# Mutations in a nanobody directed at a cobaltochelatase subunit

The target is a cobaltochelatase subunit, or possibly one domain of it, from an unclassified Candidatus Accumulibacter: MQPATVVGLQQWAAHVTLDERVLAYAVAIVRASRDTPGLASGAGPRGPIALVRAARARALIGGRGFATPDDVKAVALPALRHRVTPTAEAEIEGLTADELLHSLLERVPAPRL

The starting nanobody is: QVQLQESGGGLVQAGGSLRLSCAASGGTSNIFSVGWFRQAPGKEREFVAASRWWSGKTYYADSVRGRFTISRDNAKNTVYLEMNSLKPEDTAVYYCAAALEYRFGPSIPENYDFWGQGTQVTVSS

Predicted starting complex, target first:
Amino acid sequence: MQPATVVGLQQWAAHVTLDERVLAYAVAIVRASRDTPGLASGAGPRGPIALVRAARARALIGGRGFATPDDVKAVALPALRHRVTPTAEAEIEGLTADELLHSLLERVPAPRL
Amino acid sequence: QVQLQESGGGLVQAGGSLRLSCAASGGTSNIFSVGWFRQAPGKEREFVAASRWWSGKTYYADSVRGRFTISRDNAKNTVYLEMNSLKPEDTAVYYCAAALEYRFGPSIPENYDFWGQGTQVTVSS
């Protein structure tokens, strides 16, 4: 895939509809990452932007003009795994960012559309 | 709310085997860890084994390492403690416990939110 094709896809994804409740869900996930036991630091202010962009891209690839809570949930681990840092204690126990993110996703309620 | 029910306890001769079950119900999707603890009469409750729900990572007390195995059946929401080469010192009430979030120290009873009623294991010499 050429660099120009990637940029074009990103521009098309920006037009994918995002319900305000789906946006609030993405924000809630990122906020929860800053208040999750086992994470020394959570995702920063760009975290919701990254989630929304990835969710819109997933919707577009799936042939949809709108993103869903399932799109956000599906991209959460890859979008956030490099934006959070486990505590030293969690690392000693062999826990990963993915396991801790999975746990927080089970606690953040997804909206109903 | 999570409810835990142990079963499988009983009387067994030294050197024998038993398999304990812990059935979890009542909103089990949030479980982070399950642990087994035991308490003999006149003694403090002690850690036996634990497992992290998602990763399957396991932890054992030194006194049971190599003899006991913790495992899980996700379809049944059931955690097992397979106990082999049993000794009279293993005689105790065995408790299942669940934690709903990560807390450092799988052997620390205060880190667990829900507890079962216990099942008696008696190992005769």

Numbering runs sequentially along each chain, without an antibody scheme. Every structure and binding effect here comes from prediction rather than measurement.

The site lies mainly on helical stretches of the target between Glu89 and Ser103, where acidic side chains surround Leu95 and Leu100. The binder's CDR1 places Phe32 against these leucines. CDR2 reaches from target Glu93 to His102, while CDR3 meets target Glu89, Ala90, Glu93 and the loop containing Pro37 and Gly38. Each mutant is built on, and compared with, the incumbent, meaning the best design so far.

## Trp54Phe, Tyr102Val and Phe104Leu

The mutant with phenylalanine in place of Trp54, valine in place of Tyr102 and leucine in place of Phe104 shows reduced predicted binding. It has no reliable pose and is dropped. All three side chains shrink, removing the groups that hydrogen-bond from binder Trp54 to target His102 and from binder Tyr102 to target Ala90 and Glu93. The individual costs cannot be separated.

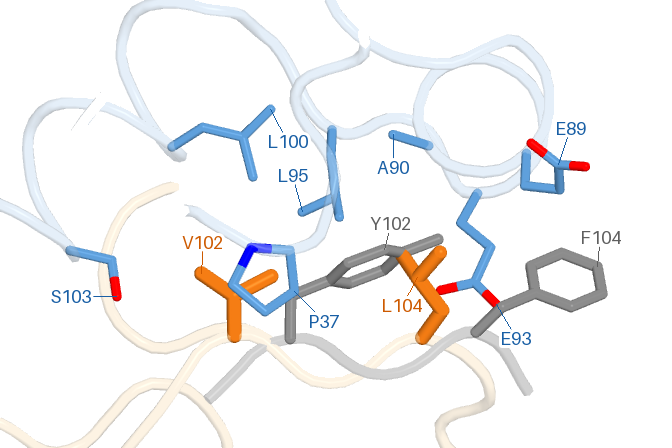
Valine in place of Tyr102 and leucine in place of Phe104 near target Glu89, Ala90, Glu93 and Leu95, with old side chains gray, new ones orange and target residues blue. The close-ups each come from a single predicted structure, whose polar contacts are dashed; a bond that most other predictions lack is treated as absent in the text.

## Lys57Val

With valine in place of Lys57 in CDR2, predicted affinity goes up, and the mutant becomes the incumbent. Lysine packs against target Glu93 and Gly94, whereas valine makes no consistent contact. The benefit may be indirect: binder Arg52 trades its salt bridge with target Glu93 for a hydrogen bond to that residue's backbone and packing on Leu95 and Glu99. Binder Phe32 loses contact with target Glu99.

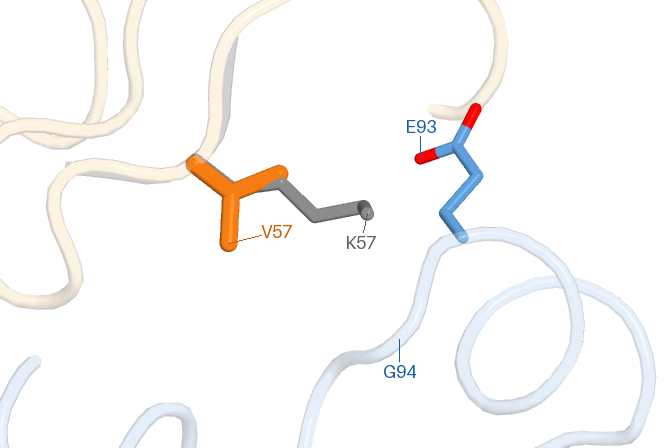
Valine in place of Lys57, beside target Glu93 and Gly94.

## Ser29Leu, Ser55Ala and Phe104Thr

Leucine in place of Ser29, alanine in place of Ser55 and threonine in place of Phe104 put predicted affinity far below the incumbent's. The pose is uncertain, and none is kept. Binder Ser29 only grazes target Glu106, so likelier causes are the loss of Ser55's hydroxyl, which bonds to target Glu99, and Phe104's ring, which covers target Glu89 and Glu93.

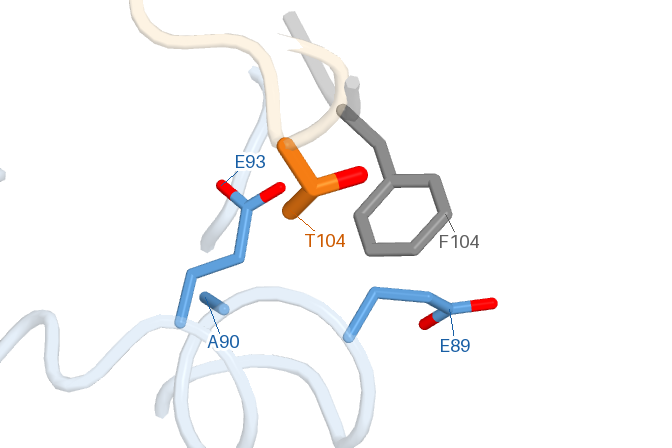
Threonine in place of Phe104, overlaid on the earlier pose near target Glu89, Ala90 and Glu93.

## Glu101Ile

The mutant with isoleucine in place of Glu101 in CDR3 shows essentially unchanged predicted binding. Isoleucine packs against target Pro37 and Arg107, which glutamate hardly reaches. The added contact brings no clear advantage, and the incumbent stays.

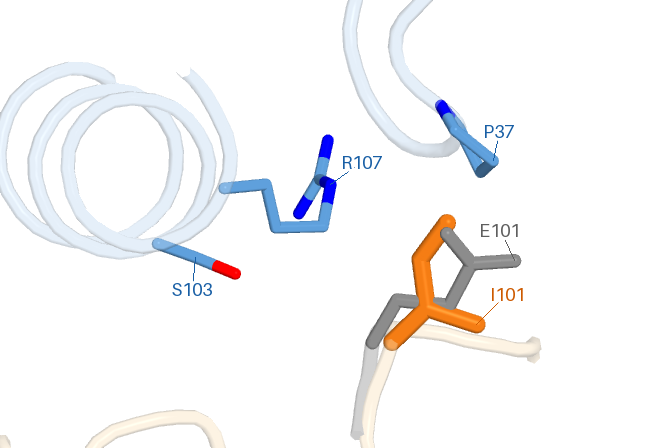
Isoleucine in place of Glu101, near target Pro37, Ser103 and Arg107.

## Ser29Asp, Arg52Glu and Tyr102Phe

With aspartate in place of Ser29, glutamate in place of Arg52 and phenylalanine in place of Tyr102, predicted affinity falls sharply. No dependable pose emerges, and the set is discarded. Binder Arg52 forms a salt bridge with target Glu99 in the incumbent, so reversing its charge plausibly introduces repulsion. Phenylalanine also lacks the hydroxyl that bonds to target Ala90 and Glu93.

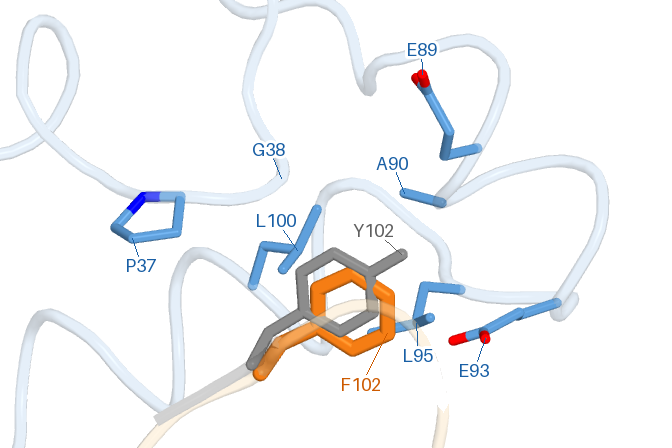
Phenylalanine in place of Tyr102, overlaid on the earlier pose near target Gly38, Ala90, Glu93 and Leu95.

## Asn30Ser

Serine in place of Asn30 gives a predicted affinity similar to the incumbent's and is not adopted. Both small polar residues merely brush target Glu106, suggesting that this CDR1 position contributes little.

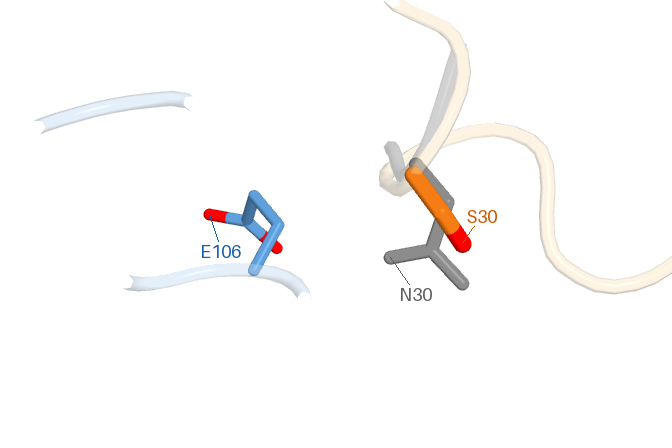
Serine in place of Asn30, beside target Glu106.

## Ser29Arg, Phe32Ile and Ser55His

The mutant with arginine in place of Ser29, isoleucine in place of Phe32 and histidine in place of Ser55 shows greatly reduced predicted binding. It cannot be placed reliably and is dropped. Isoleucine may not reproduce Phe32's packing on target Leu95 and Ser103, and histidine may be too bulky where serine bonds to target Glu99.

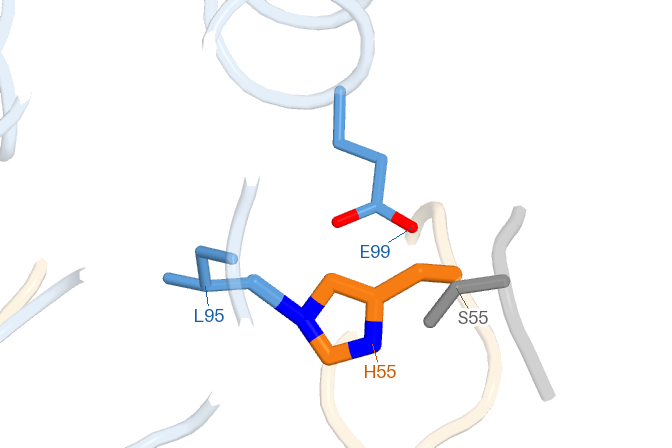
Histidine in place of Ser55, near target Leu95 and Glu99.

## Arg52Asn, Tyr102Trp and Pro106Tyr

With asparagine in place of Arg52, tryptophan in place of Tyr102 and tyrosine in place of Pro106, predicted affinity rises. All three enter the incumbent.

Binder Asn52 hydrogen-bonds to target Glu99, replacing arginine's salt bridge and giving up its other contacts. Binder Trp102 loses the hydrogen bond to target Ala90 but keeps one to Glu93, and its larger ring reaches Pro37 and Glu89 while leaving Leu100. Binder Tyr106 packs on target Glu93 and bonds to it through a backbone NH, which proline lacks. The broader CDR3 contact plausibly helps, though no mutation is isolated.

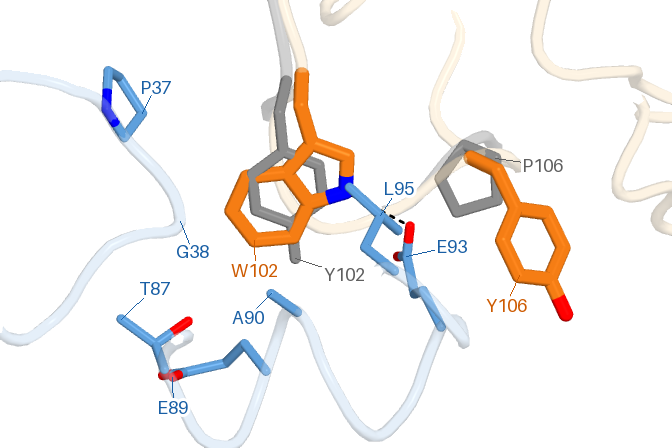
Tryptophan in place of Tyr102 and tyrosine in place of Pro106, near target Pro37, Glu89, Ala90, Glu93 and Leu95.

## Asn30Tyr, Asn52Gln and Trp54Ser

Tyrosine in place of Asn30, glutamine in place of Asn52 and serine in place of Trp54 give much lower predicted affinity, so the incumbent stands. Binder Trp54 spans target Leu77, Asp98, Glu99 and His102, whereas serine only grazes His102, probably the main loss. Binder Gln52 also leaves target Glu99 for Leu95, and Tyr30 remains peripheral.

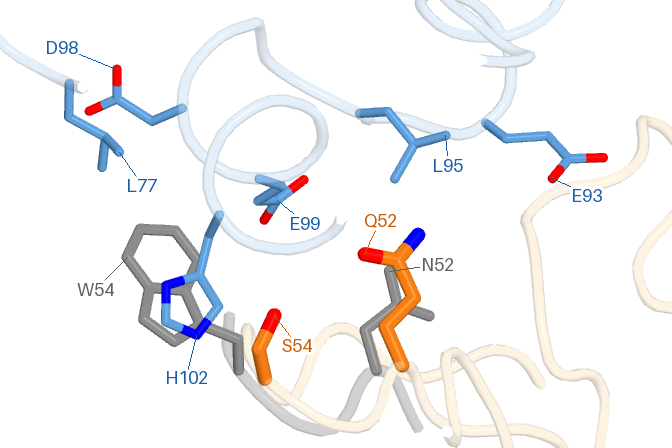
Serine in place of Trp54 and glutamine in place of Asn52, near target Leu77, Leu95, Asp98, Glu99 and His102.

## Ser29Lys

The mutant with lysine in place of Ser29 shows about the same predicted binding and is not retained. Despite its complementary charge, lysine makes only the same marginal contact with target Glu106.

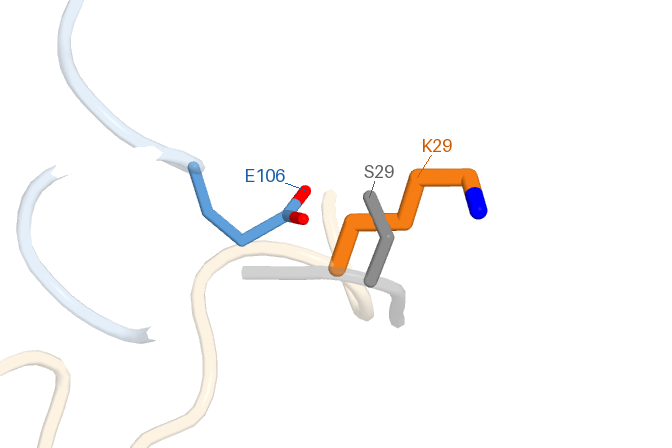
Lysine in place of Ser29, beside target Glu106.

## Phe104Leu

With leucine in place of Phe104, predicted affinity goes down, and phenylalanine stays. Leucine still packs on target Glu89 and Glu93, but binder Tyr59 loses its packing on Glu93. A flat ring may cover the glutamates' carbon chains better than a smaller, branched group.

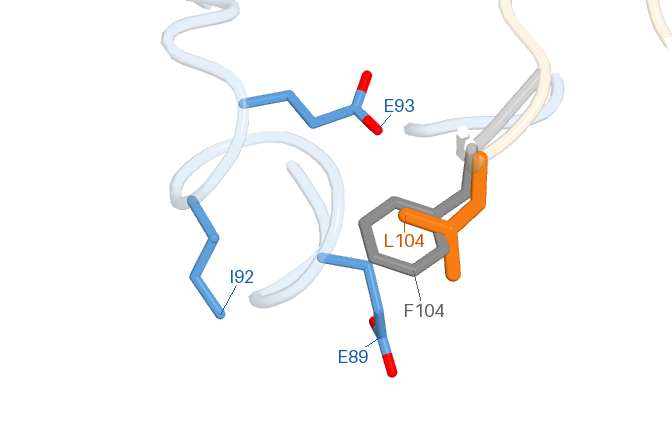
Leucine in place of Phe104, near target Glu89, Ile92 and Glu93.

## Ser29Lys, Tyr59Trp and Glu101Ile

Lysine in place of Ser29, tryptophan in place of Tyr59 and isoleucine in place of Glu101 lift predicted affinity far above the incumbent's. All three are carried forward.

Binder Trp59 keeps the hydrogen bond to target Glu93's backbone and shifts its packing from Glu93 to Leu95. Binder Ile101 rests on target Pro37 and Arg107, while Lys29 stays marginal. Binder Phe32 and Trp102 both gain target Leu100, although Asn52 loses its hydrogen bond to target Glu99 and Trp102 its packing on target Glu93.

Better burial of the target leucines may explain the gain. Lys29 and Ile101 each change little alone, which points toward Trp59, but a joint effect remains possible.

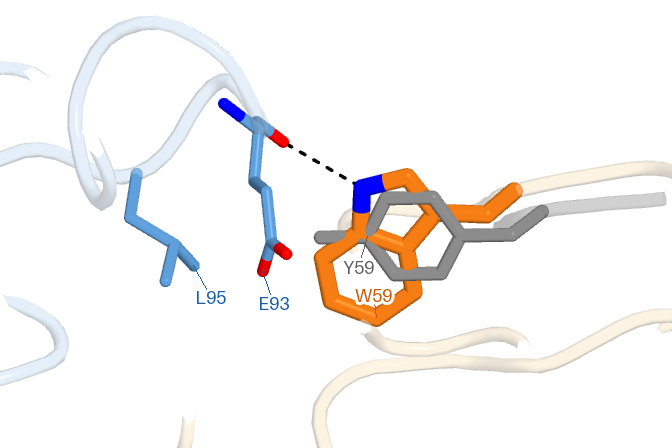
Tryptophan in place of Tyr59, beside target Glu93 and Leu95.

## Asn30Pro, Arg103Asn and Phe104Ser

The mutant with proline in place of Asn30, asparagine in place of Arg103 and serine in place of Phe104 shows far weaker predicted binding. Its pose is unresolved, and it is discarded. Losing the ring over target Glu89 and Glu93 is a plausible cause. Binder Asn30 and Arg103 scarcely meet the target, but replacing them could alter loop shape or charge.

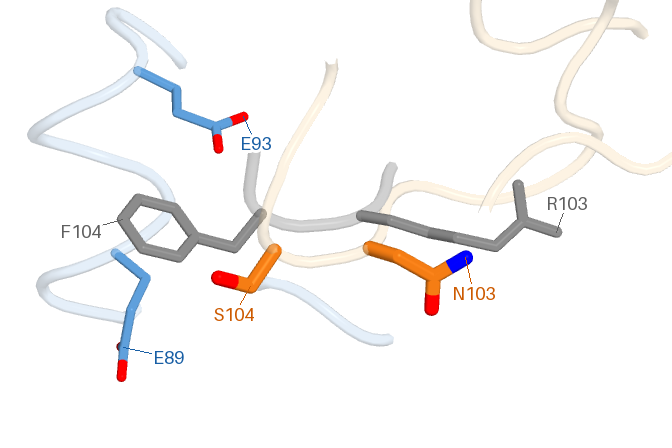
Serine in place of Phe104 and asparagine in place of Arg103, near target Glu89 and Glu93.

## Trp54Phe, Trp59Tyr and Leu100Ala

With phenylalanine in place of Trp54, tyrosine in place of Trp59 and alanine in place of the binder's Leu100, predicted affinity drops steeply. The incumbent holds.

Binder Phe54 loses target Leu77 and Asp98 and, lacking an indole NH, the hydrogen bond to His102. Binder Tyr59 retreats from target Leu95 to Glu93. Binder Ala100 loses leucine's faint contacts, while neighboring Ile101 and Trp102 release target Pro37 and Leu100, respectively. Added contacts from binder Lys29 and Asn52 apparently cannot compensate.

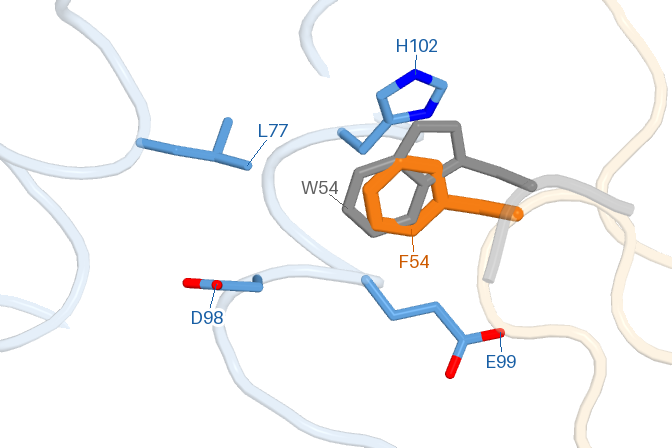
Phenylalanine in place of Trp54, near target Leu77, Asp98, Glu99 and His102.

## Ser55Asn, Val57Ala and Phe104Tyr

Asparagine in place of Ser55, alanine in place of Val57 and tyrosine in place of Phe104 leave predicted affinity far below the incumbent's, and none is kept. Binder Tyr104 preserves phenylalanine's contacts, but Asn55 loses the hydrogen bond to target Glu99 and Ala57 drifts out of contact. Binder Trp54 also loses target Leu77, and Trp59 loses target Glu93 and Leu95, suggesting that CDR2 is unsettled.

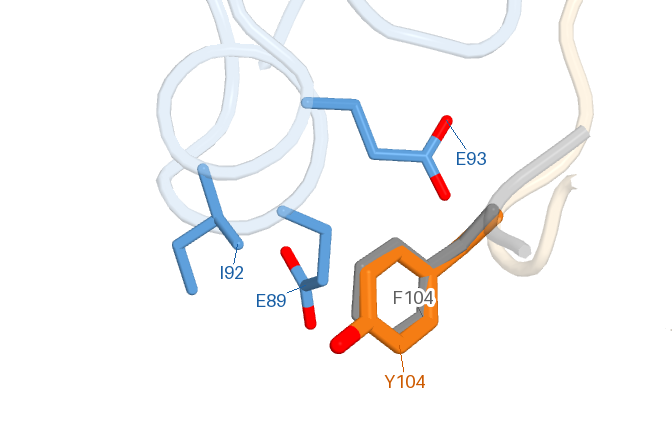
Tyrosine in place of Phe104, near target Glu89, Ile92 and Glu93.

## Asn30Arg

The mutant with arginine in place of Asn30 shows comparable predicted binding, and the incumbent remains. Arginine only skims target Glu106, as asparagine does, and forms no salt bridge.

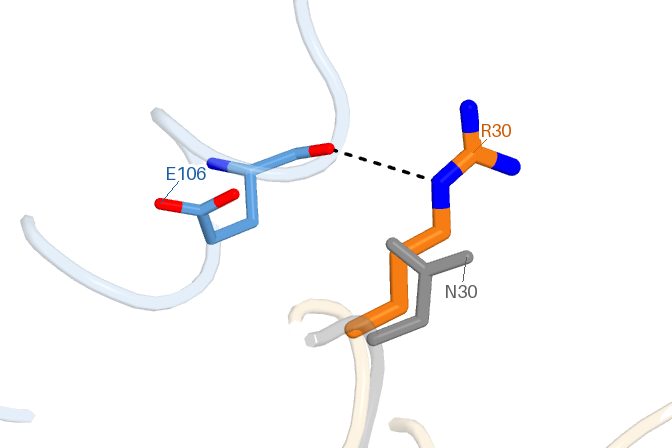
Arginine in place of Asn30, beside target Glu106.

## Phe32Tyr, Ile101Met and Tyr106Phe

With tyrosine in place of Phe32, methionine in place of Ile101 and phenylalanine in place of Tyr106, predicted affinity is sharply down. The mutant has no trustworthy pose and is dropped. A hydroxyl on binder residue 32 may fit poorly against target Leu95 and Leu100. The other mutations could disturb packing on target Pro37, Arg107 and Glu93, so the cause stays open.

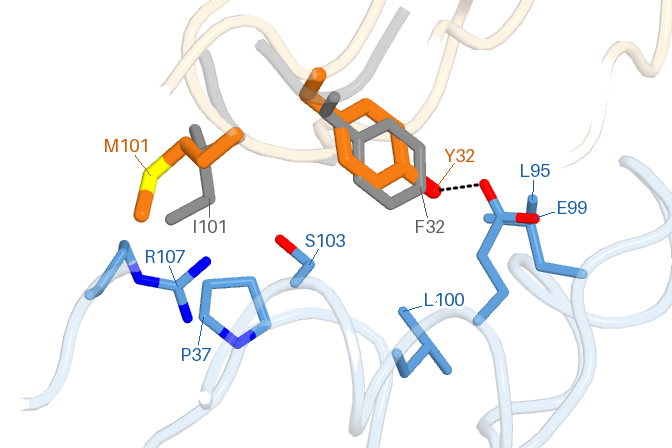
Tyrosine in place of Phe32 and methionine in place of Ile101, near target Pro37, Leu95, Leu100, Ser103 and Arg107.

## Asn30Lys, Ser55Tyr and Tyr106Asn

Lysine in place of Asn30, tyrosine in place of Ser55 and asparagine in place of Tyr106 give much lower predicted affinity and are not adopted. Binder Tyr55 packs on target Asp98, Glu99 and His102 and hydrogen-bonds to His102, but Trp54 loses target Leu77, Asp98 and Glu99. The new ring appears to displace its neighbor. Binder Asn106 retains the contacts with target Glu93, and Lys30 stays peripheral.

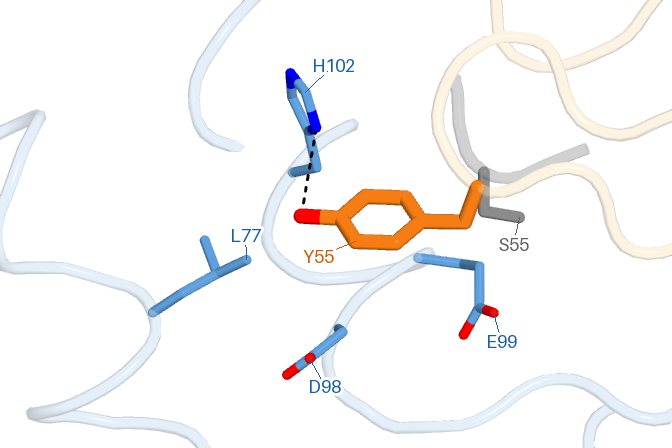
Tyrosine in place of Ser55, near target Leu77, Asp98, Glu99 and His102.

## The resulting design and what the target favors

The best design overall is: QVQLQESGGGLVQAGGSLRLSCAASGGTKNIFSVGWFRQAPGKEREFVAASNWWSGVTWYADSVRGRFTISRDNAKNTVYLEMNSLKPEDTAVYYCAAALIWRFGYSIPENYDFWGQGTQVTVSS

It differs from the start by Lys29, Asn52, Val57, Trp59, Ile101, Trp102 and Tyr106. Its predicted binding is far better, and its interface is modelled with confidence.

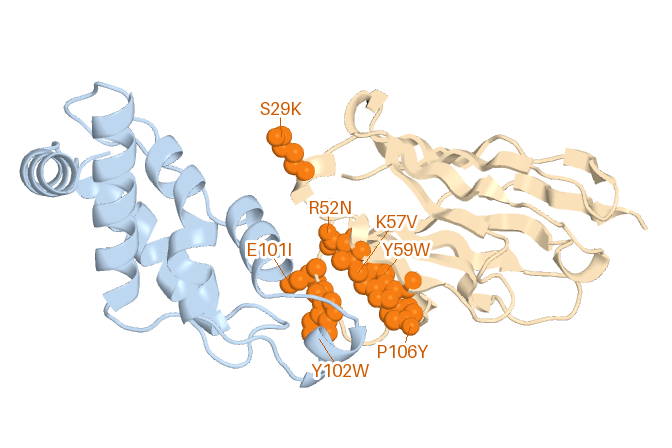
The final complex, with the target pale blue, the binder pale orange and side chains that differ from the start as orange spheres.

The predictions favor aromatic cover for target Leu95 and Leu100, supplied by binder Phe32, Trp59 and Trp102, with Ile101 alongside on target Pro37 and Arg107. Target Glu93 is the polar anchor, bonding to binder Trp102 and the backbones of Gly105 and Tyr106, while its own backbone bonds to Trp59. Phenylalanine at binder position 104 is preferred to leucine over target Glu89 and Glu93.

In CDR2, the predictions favor tryptophan at 54 across target Leu77, Asp98, Glu99 and His102, a small hydrogen-bonding serine at 55 facing target Glu99, and valine over lysine at 57. Although the site is acidic, a positive charge alone at binder position 29 or 30 offers no clear predicted gain. The changes to avoid are shrinking the interface aromatics, enlarging residue 55 and placing an acid at 52, though most of that evidence comes from combined mutations.